# Notebook: a nanobody against ATPase P

The target is ATPase P from Spirochaetales; the chain shown may be one domain of it.

Target sequence: MVVSYSEGRIRLRFRELRNPLAAAAAEARIRAVQGVTKVAVKVLTGSILIEFDPEVLPLKKLIELGKKELGVLGLSIDIPGLPQD

Starting nanobody, numbered sequentially along the chain: EVQLVESGGGLVQPGGSLRLSCAASGRTSSILIMAWFRQAPGQEREFVAGIIVVDSFLLYADSVRGRFTNSRDNSKNTLYLQMNSLRAEDTAVYYCAAYVQIRIGDSNYKDSFLYWGQGTLVTVSS

In silico complex, binder last:
Amino acid sequence: MVVSYSEGRIRLRFRELRNPLAAAAAEARIRAVQGVTKVAVKVLTGSILIEFDPEVLPLKKLIELGKKELGVLGLSIDIPGLPQD
Amino acid sequence: EVQLVESGGGLVQPGGSLRLSCAASGRTSSILIMAWFRQAPGQEREFVAGIIVVDSFLLYADSVRGRFTNSRDNSKNTLYLQMNSLRAEDTAVYYCAAYVQIRIGDSNYKDSFLYWGQGTLVTVSS
Repeated sequence: MVVSYSEGRIRLRFRELRNPLAAAAAEARIRAVQGVTKVAVKVLTGSILIEFDPEVLPLKKLIELGKKELGVLGLSIDIPGLPQD
Repeated sequence: EVQLVESGGGLVQPGGSLRLSCAASGRTSSILIMAWFRQAPGQEREFVAGIIVVDSFLLYADSVRGRFTNSRDNSKNTLYLQMNSLRAEDTAVYYCAAYVQIRIGDSNYKDSFLYWGQGTLVTVSS
């Protein structure tokens, strides 16, 4: 679920991220994506903040890669309403 | 249900090494991540190292990167932590953890569980 979005910054929420192991794994996998400049997970709320350089990593590409990287952790990303491109 | 049993803790001098083991039993096919956490007296439990089972992706806390090595024996469902170049600040109870996801009822609903072992004490002291 998208909590907030602005250019180069998106916050998502997953119930699974209230698990500290899933949180650590999600953070590590997303941080390895080229163009991501900051990742912060708040375990208490299950939110992940992703800051990225849109010149290197357009939002559409971030969503595509995020689905792949988080899917191996059993996190289903269904993000209706996010801007295309 | 998943059961986790740690072993291999002990007393070691700074600069020394220890190898921890975590044997998993029960519904081990549902484990997505196996990991080590540690907790020093008066501190919060902190992540140390982990492995994502499906692709063997390794995770390390910055404080242990390059000193600790995580590995897993698939045939025995056993997670290992090789700890080298130990320091006094590595003193803690080390816990094995397993992140498990199980489909519940309807086809798309899943629930996740975090299972913990009993812990094994590592003391690094001169």

Structures and outcomes alike are computed here, not measured, so every verdict below is a prediction.

## Round 1: Y99→M

Y99 sits in CDR3, and the edit replaces its aromatic ring with a flexible thioether chain. Swapped into the baseline, Y99→M is predicted to impair binding to the target severely. In the baseline, Y99 lies against target residues N19, L21 and A22. With M99, the model no longer settles on a dependable placement, so there are no new contacts to read. Methionine is also nonpolar, so greasiness alone is probably not enough here; the flat ring may be what matters. The baseline stays as it was.

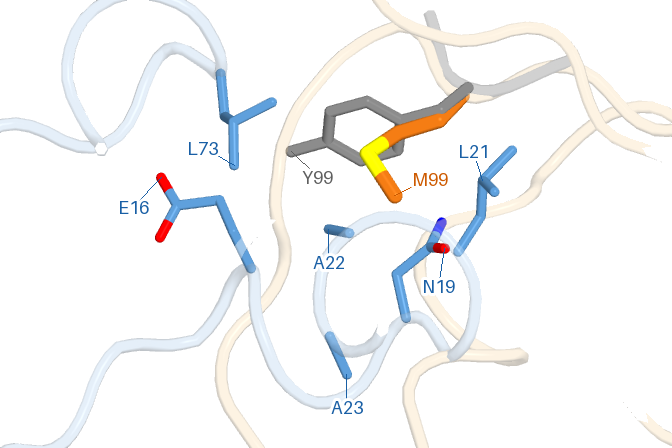
Y99→M laid onto the earlier design's pose, with the old side chain in gray, the new one in orange and target residues including N19, L21 and A22 in blue. Here and below, any dashes link polar atoms that lie close in one sampled model; a bond that most other predictions lack is treated as absent in the text.

## Round 2: I33→A

I33 is in CDR1, and the edit trims a branched side chain to a single methyl group. I33→A likely makes the binder tighter than the baseline, by a plain margin. I33 touches target residues L21 and L73; A33 keeps only L21. Elsewhere, the binder's L59 gains A24 and A28, and the side chain of Y99 gains an H-bond to the backbone of L73, while F47 loses L21. A plausible reading is that the smaller residue lets its neighbours sit closer to the target. The edit is carried forward, and A33 is now part of the baseline.

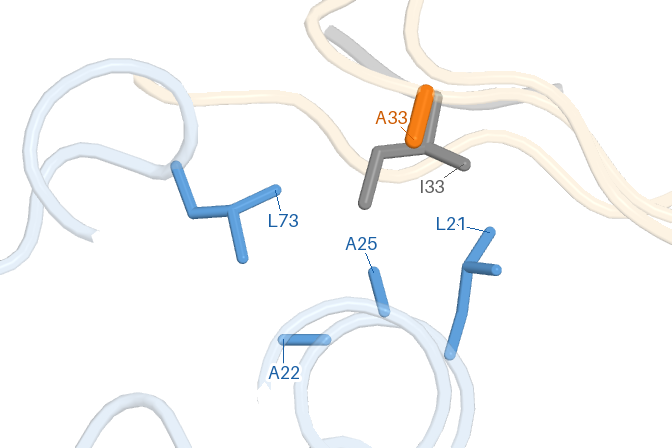
I33→A in CDR1, with target residues L21, A22, A25 and L73.

## Round 3: Q101→F

Q101, in CDR3, trades a polar amide for an aromatic ring. Relative to the baseline, Q101→F keeps predicted affinity for the target about level. Q101 rests against the target's G74 and its side chain H-bonds to that residue's backbone. F101 still rests on G74 but has no such bond. Elsewhere, the binder's K110 picks up an H-bond to S76 of the target. The ring's contact and the new bond may together offset the lost one, though the contacts cannot prove it. The edit is not carried forward, and Q101 remains.

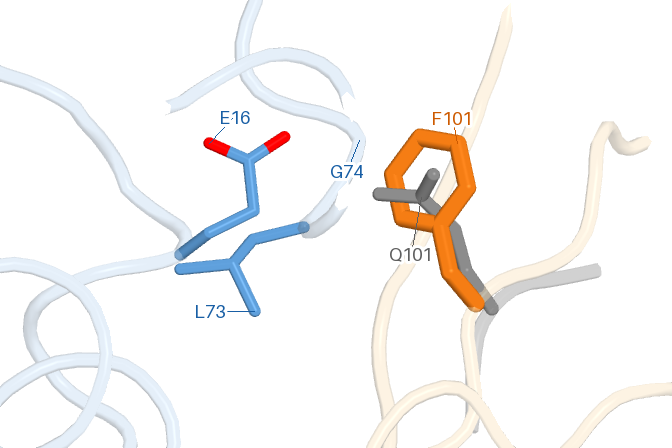
Q101→F in CDR3, with target residues E16, L73 and G74.

## Round 4: A35→L

A35 lies at the end of CDR1, and the edit enlarges it while keeping it nonpolar. Binding to the target after A35→L: sharply reduced, tentatively, in the model. A35 makes one small contact, with the target's L21. Once leucine is in place, the predicted complex has no trustworthy arrangement. Since polarity hardly changes, size is the likelier problem: there may be little spare room around this alanine. The baseline keeps A35.

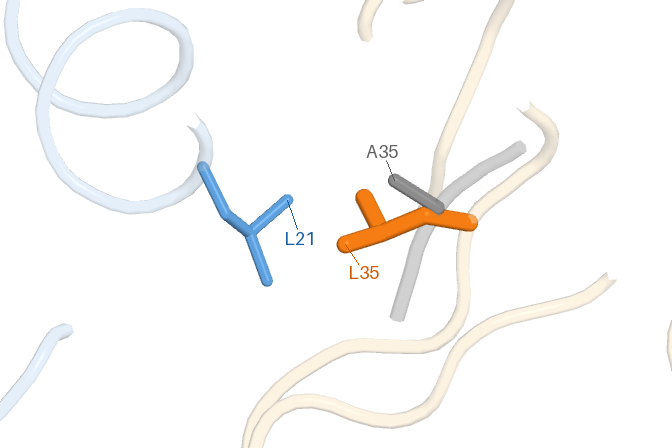
A35→L in CDR1, with target residue L21.

## Round 5: A35→Y

The same CDR1 position now receives a large aromatic side chain with a hydroxyl group. In the A35→Y variant, the modelled interaction with the target is greatly weakened. The alanine's contact with L21 is again the starting point, and again the prediction offers no reliable pose to replace it. Tyrosine is bulkier still than leucine, so this result fits the same inference of a tight space. The baseline is unchanged.

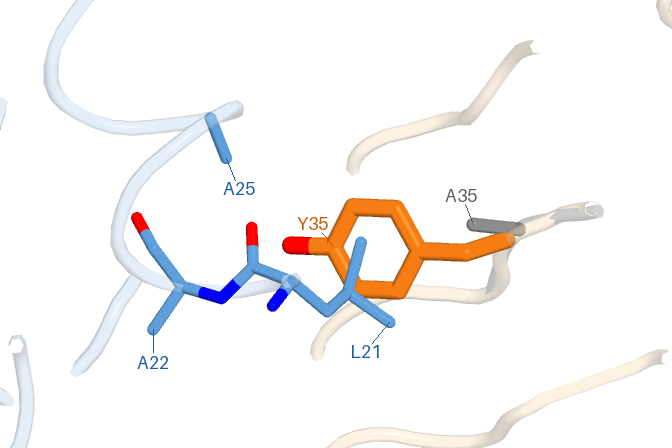
A35→Y laid onto the earlier design's pose, with target residues L21, A22 and A25.

## Round 6: D55→N

D55 is in CDR2, and the edit swaps its carboxylate for an amide of nearly the same size. Swapped into the baseline, D55→N is predicted to impair binding to the target severely. D55 forms a salt bridge with the target's R29. Asparagine is neutral and cannot form one, and the model loses confidence in how the two proteins meet. Because the shape hardly changes, the missing negative charge is the natural suspect. D55 stays in the baseline.

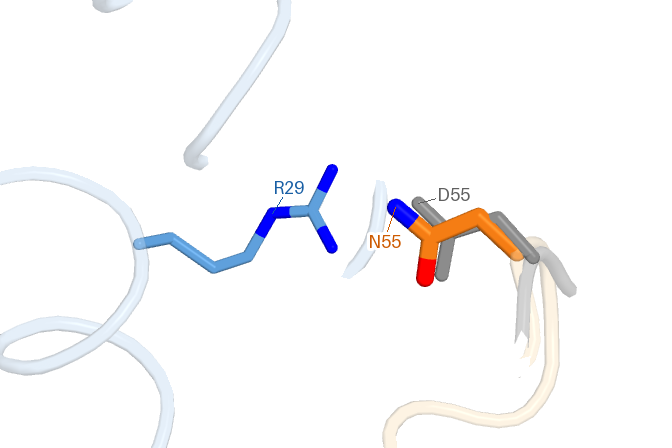
D55→N laid onto the earlier design's pose, with target residue R29.

## Round 7: A33→S

The alanine brought in at CDR1 position 33 now becomes serine, a small change that adds a hydroxyl group. A33→S likely makes the binder much looser than the baseline. A33 touches the target's L21, a nonpolar partner. With S33, no dependable interface is predicted. Serine is only slightly larger than alanine, so its polarity beside L21 is the more likely fault, although so large a loss from one hydroxyl is more than the contacts can fully explain. A33 is kept.

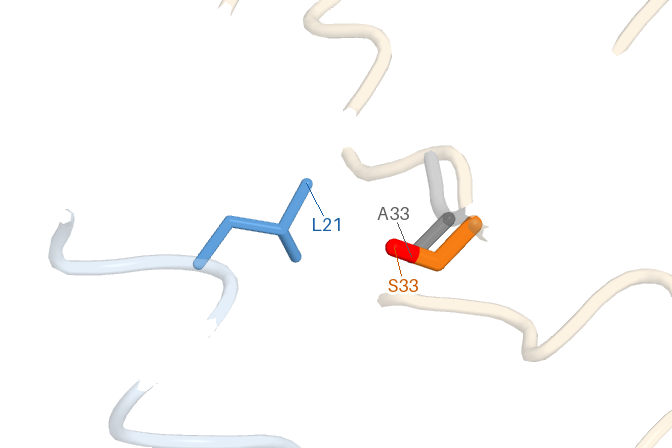
A33→S in CDR1, with target residue L21.

## Round 8: Y99→G

Round 1 gave CDR3 position 99 a different side chain; this edit removes the side chain altogether. Relative to the baseline, Y99→G lowers predicted affinity for the target by a large margin. In the current baseline, Y99 reaches N19, L21, A22 and L73, and its side chain H-bonds to the backbone of L73. Glycine can supply none of those side-chain contacts, and the model finds no convincing pose without them. Glycine may also loosen the loop. Y99 remains.

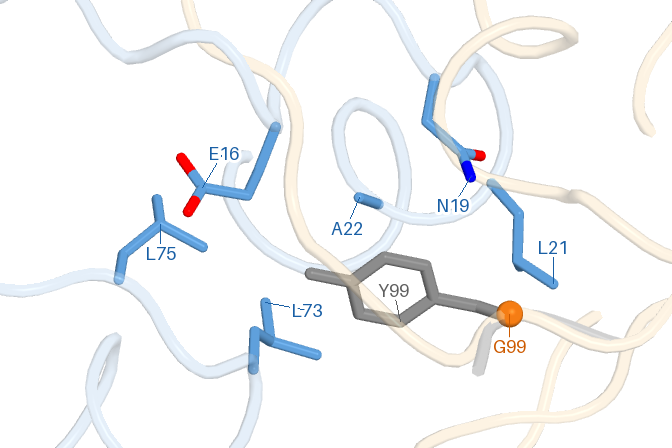
Y99→G laid onto the earlier design's pose, with target residues including N19, L21, A22 and L73.

## Round 9: L32→F

L32, in CDR1, is exchanged for a larger, aromatic but still nonpolar residue. Binding to the target after L32→F: sharply reduced, tentatively, in the model. L32 rests against the target's L73. The variant yields no settled placement, so what F32 would touch is unknown. Both residues are nonpolar, which points towards size or shape rather than polarity, but the single contact on record doesn't settle the matter. L32 stays.

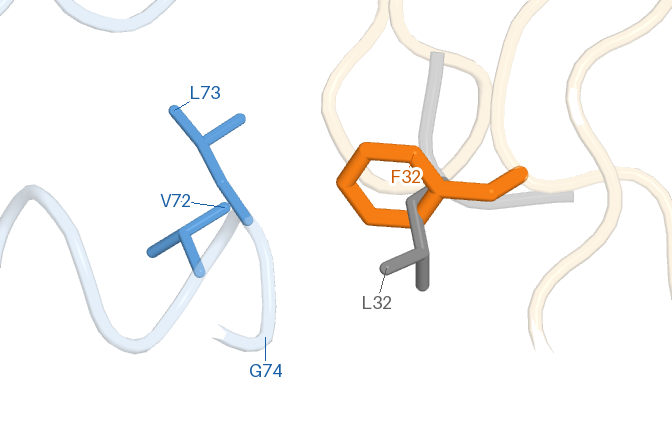
L32→F in CDR1, with target residues V72, L73 and G74.

## Round 10: D55→Y

CDR2 position 55 is tried again, this time with a large aromatic residue in place of the acid. In the D55→Y variant, the modelled interaction with the target is greatly weakened. The salt bridge between D55 and the target's R29 is once more what the edit gives up, and once more no dependable pose emerges. Tyrosine is neutral, as asparagine is, so both results fit a need for negative charge opposite R29. The baseline keeps D55.

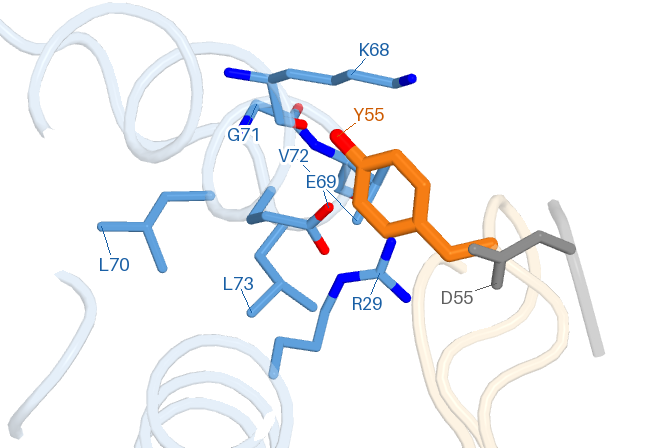
D55→Y laid onto the earlier design's pose, with target residues including R29, V72 and L73.

## Round 11: A33→V

CDR1 position 33 now takes valine, which is nonpolar like alanine but bulkier. Swapped into the baseline, A33→V is predicted to impair binding to the target, plainly though not drastically. V33 still touches L21, as A33 does. The differences lie nearby: the binder's L59 loses A24 and A28, and Y99 loses its contact with L73. The added bulk may hold these neighbours back, which agrees with what trimming isoleucine does in Round 2. A33 is kept.

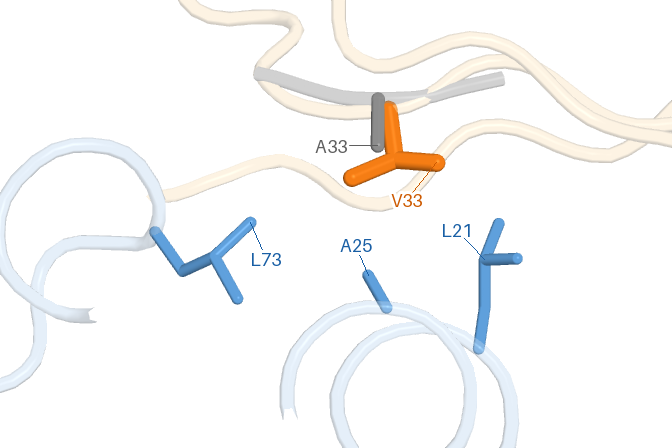
A33→V in CDR1, with target residues L21, A25 and L73.

## Round 12: I52→V

I52, in CDR2, loses one carbon and remains branched and nonpolar. I52→V likely makes the binder tighter than the baseline, by a plain margin. I52 touches A25, R29 and L73 of the target, whereas V52 keeps only L73. Fewer contacts would not normally suggest a gain, so the contact record does not explain this one. A slightly easier fit is possible, but it remains a guess. The edit is carried forward, and V52 joins the baseline.

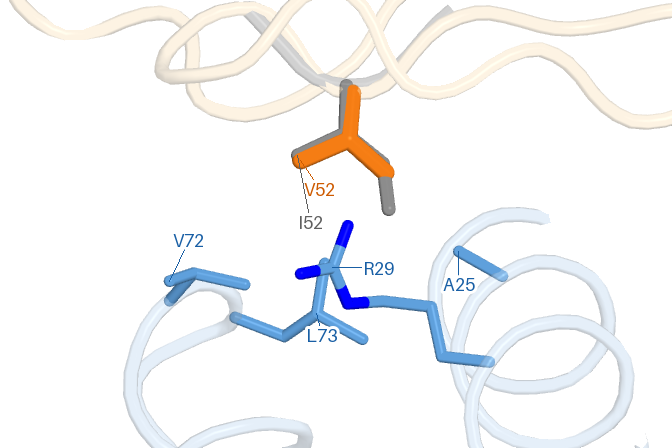
I52→V in CDR2, with target residues A25, R29, V72 and L73.

## Round 13: L114→K

L114, near the end of CDR3, gives way to a long side chain with a positive charge. Relative to the baseline, L114→K lowers predicted affinity for the target by a large margin. L114 nestles against N19, P20 and L21. With K114, the model cannot place the binder with confidence. Burying a charge beside nonpolar P20 and L21 is likely costly, and no acidic partner is recorded there to repay it. L114 stays.

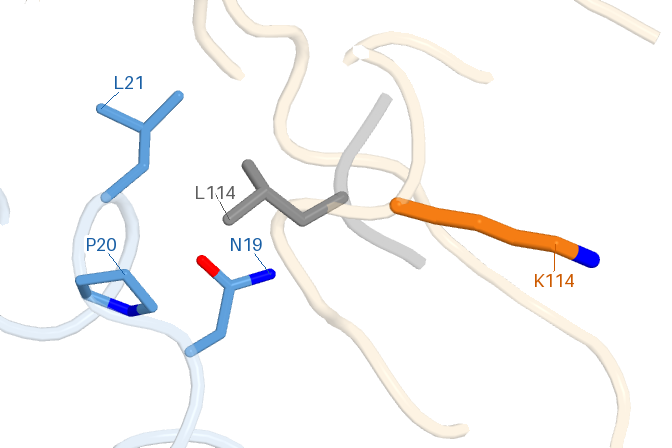
L114→K laid onto the earlier design's pose, with target residues N19, P20 and L21.

## Round 14: N108→G

N108 sits in the long CDR3 loop, and the edit removes its polar side chain. Binding to the target after N108→G: about unchanged, tentatively, in the model. Neither N108 nor G108 holds a steady contact with the target, so there is little at the interface for the edit to disturb. The baseline keeps N108.

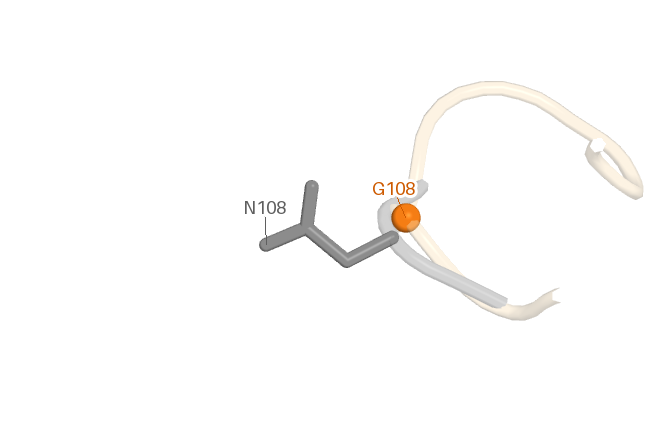
N108→G in CDR3, where no target residue is close enough to be drawn.

## Round 15: Y109→F

Next door in CDR3, Y109 loses only its hydroxyl group. In the Y109→F variant, the modelled interaction with the target is preserved at about the baseline level. Y109 has an H-bond to the target's R15, and F109 makes no steady contact at all. That the loss costs so little suggests the bond contributes little to the predicted binding. The edit is not carried forward.

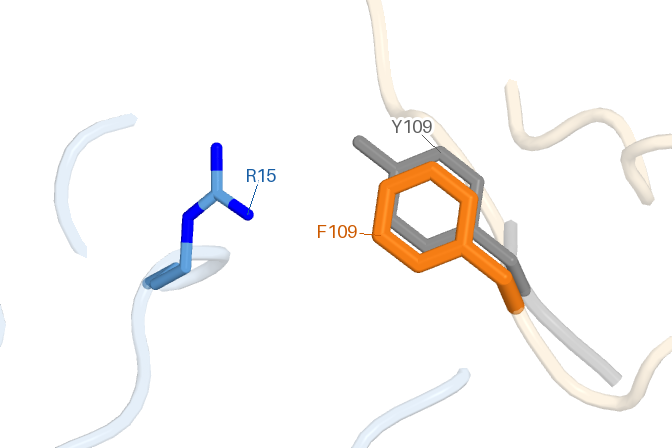
Y109→F in CDR3, with target residue R15.

## Round 16: L59→F

L59, in CDR2, is replaced by a larger aromatic residue. Swapped into the baseline, L59→F is predicted to boost binding to the target by a plain margin. L59 and F59 touch the same three target residues, A24, A25 and A28. The list of partners therefore doesn't separate them, but a broad nonpolar ring may cover these small alanines more fully. The edit is carried forward, and F59 enters the baseline.

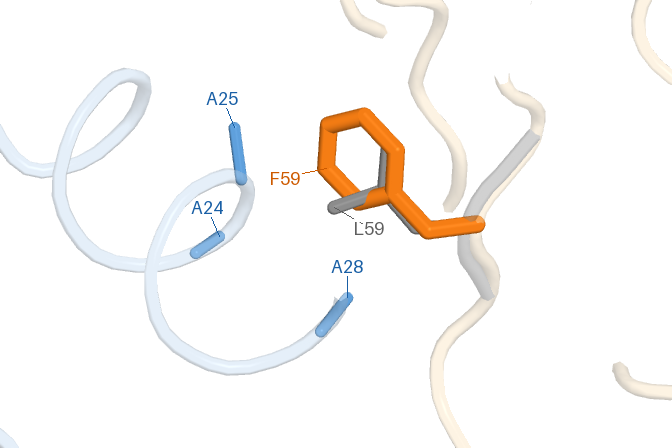
L59→F in CDR2, with target residues A24, A25 and A28.

## Round 17: Y109→R

CDR3 position 109 now receives a long, positively charged side chain. Y109→R likely makes the binder neither tighter nor looser than the baseline. In this baseline, Y109 has only a marginal contact with the target's R15, and R109 has no steady one. Two positive charges would tend to repel, but with so little contact to lose, the effect appears negligible. Y109 remains.

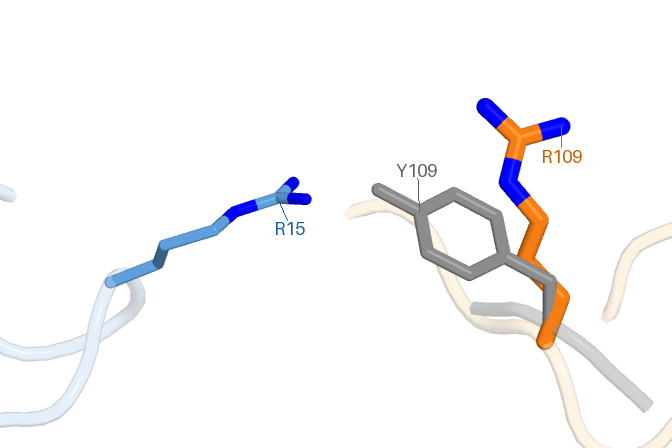
Y109→R in CDR3, with target residue R15.

## What this target wants from a binder

The best design is the baseline left after Round 17. It differs from the start by I33→A, I52→V and L59→F, and is predicted to bind far better.

Final nanobody: EVQLVESGGGLVQPGGSLRLSCAASGRTSSILAMAWFRQAPGQEREFVAGIVVVDSFLFYADSVRGRFTNSRDNSKNTLYLQMNSLRAEDTAVYYCAAYVQIRIGDSNYKDSFLYWGQGTLVTVSS

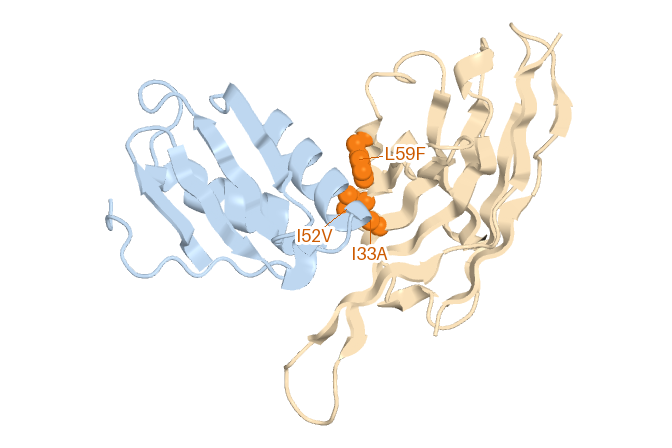
The whole final complex, with the target in pale blue, the binder in pale orange and the side chains that differ from the start as orange spheres.

The predictions favor a mostly nonpolar binder surface against the target's alanines and leucines, with one well-placed negative charge. In CDR1, position 33 favors a small, nonpolar residue: alanine outranks isoleucine, valine and serine. Position 35 also favors alanine, with leucine and tyrosine both predicted to be far worse, and position 32 favors leucine over phenylalanine.

In CDR2, D55 should keep its negative charge opposite R29, since both neutral replacements fare badly. Position 59 favors a broad aromatic ring over the A24, A25 and A28 patch, and position 52 favors valine over isoleucine, for reasons the contacts leave open.

In CDR3, Y99 is the central contact, reaching N19, L21, A22 and L73; neither methionine nor glycine stands in for it. L114 should stay nonpolar beside P20 and L21, at least to the extent of avoiding lysine. Position 101 accepts glutamine or phenylalanine against G74, while 108 and 109 tolerate the changes tried and offer little leverage.

F37, F47, V54 and F57 also touch the target in the final model, but no edit tests them, so their importance is unproven. The main things to avoid are extra bulk at 33 and 35, a hydroxyl at 33, a neutral residue at 55 and a positive charge at 114.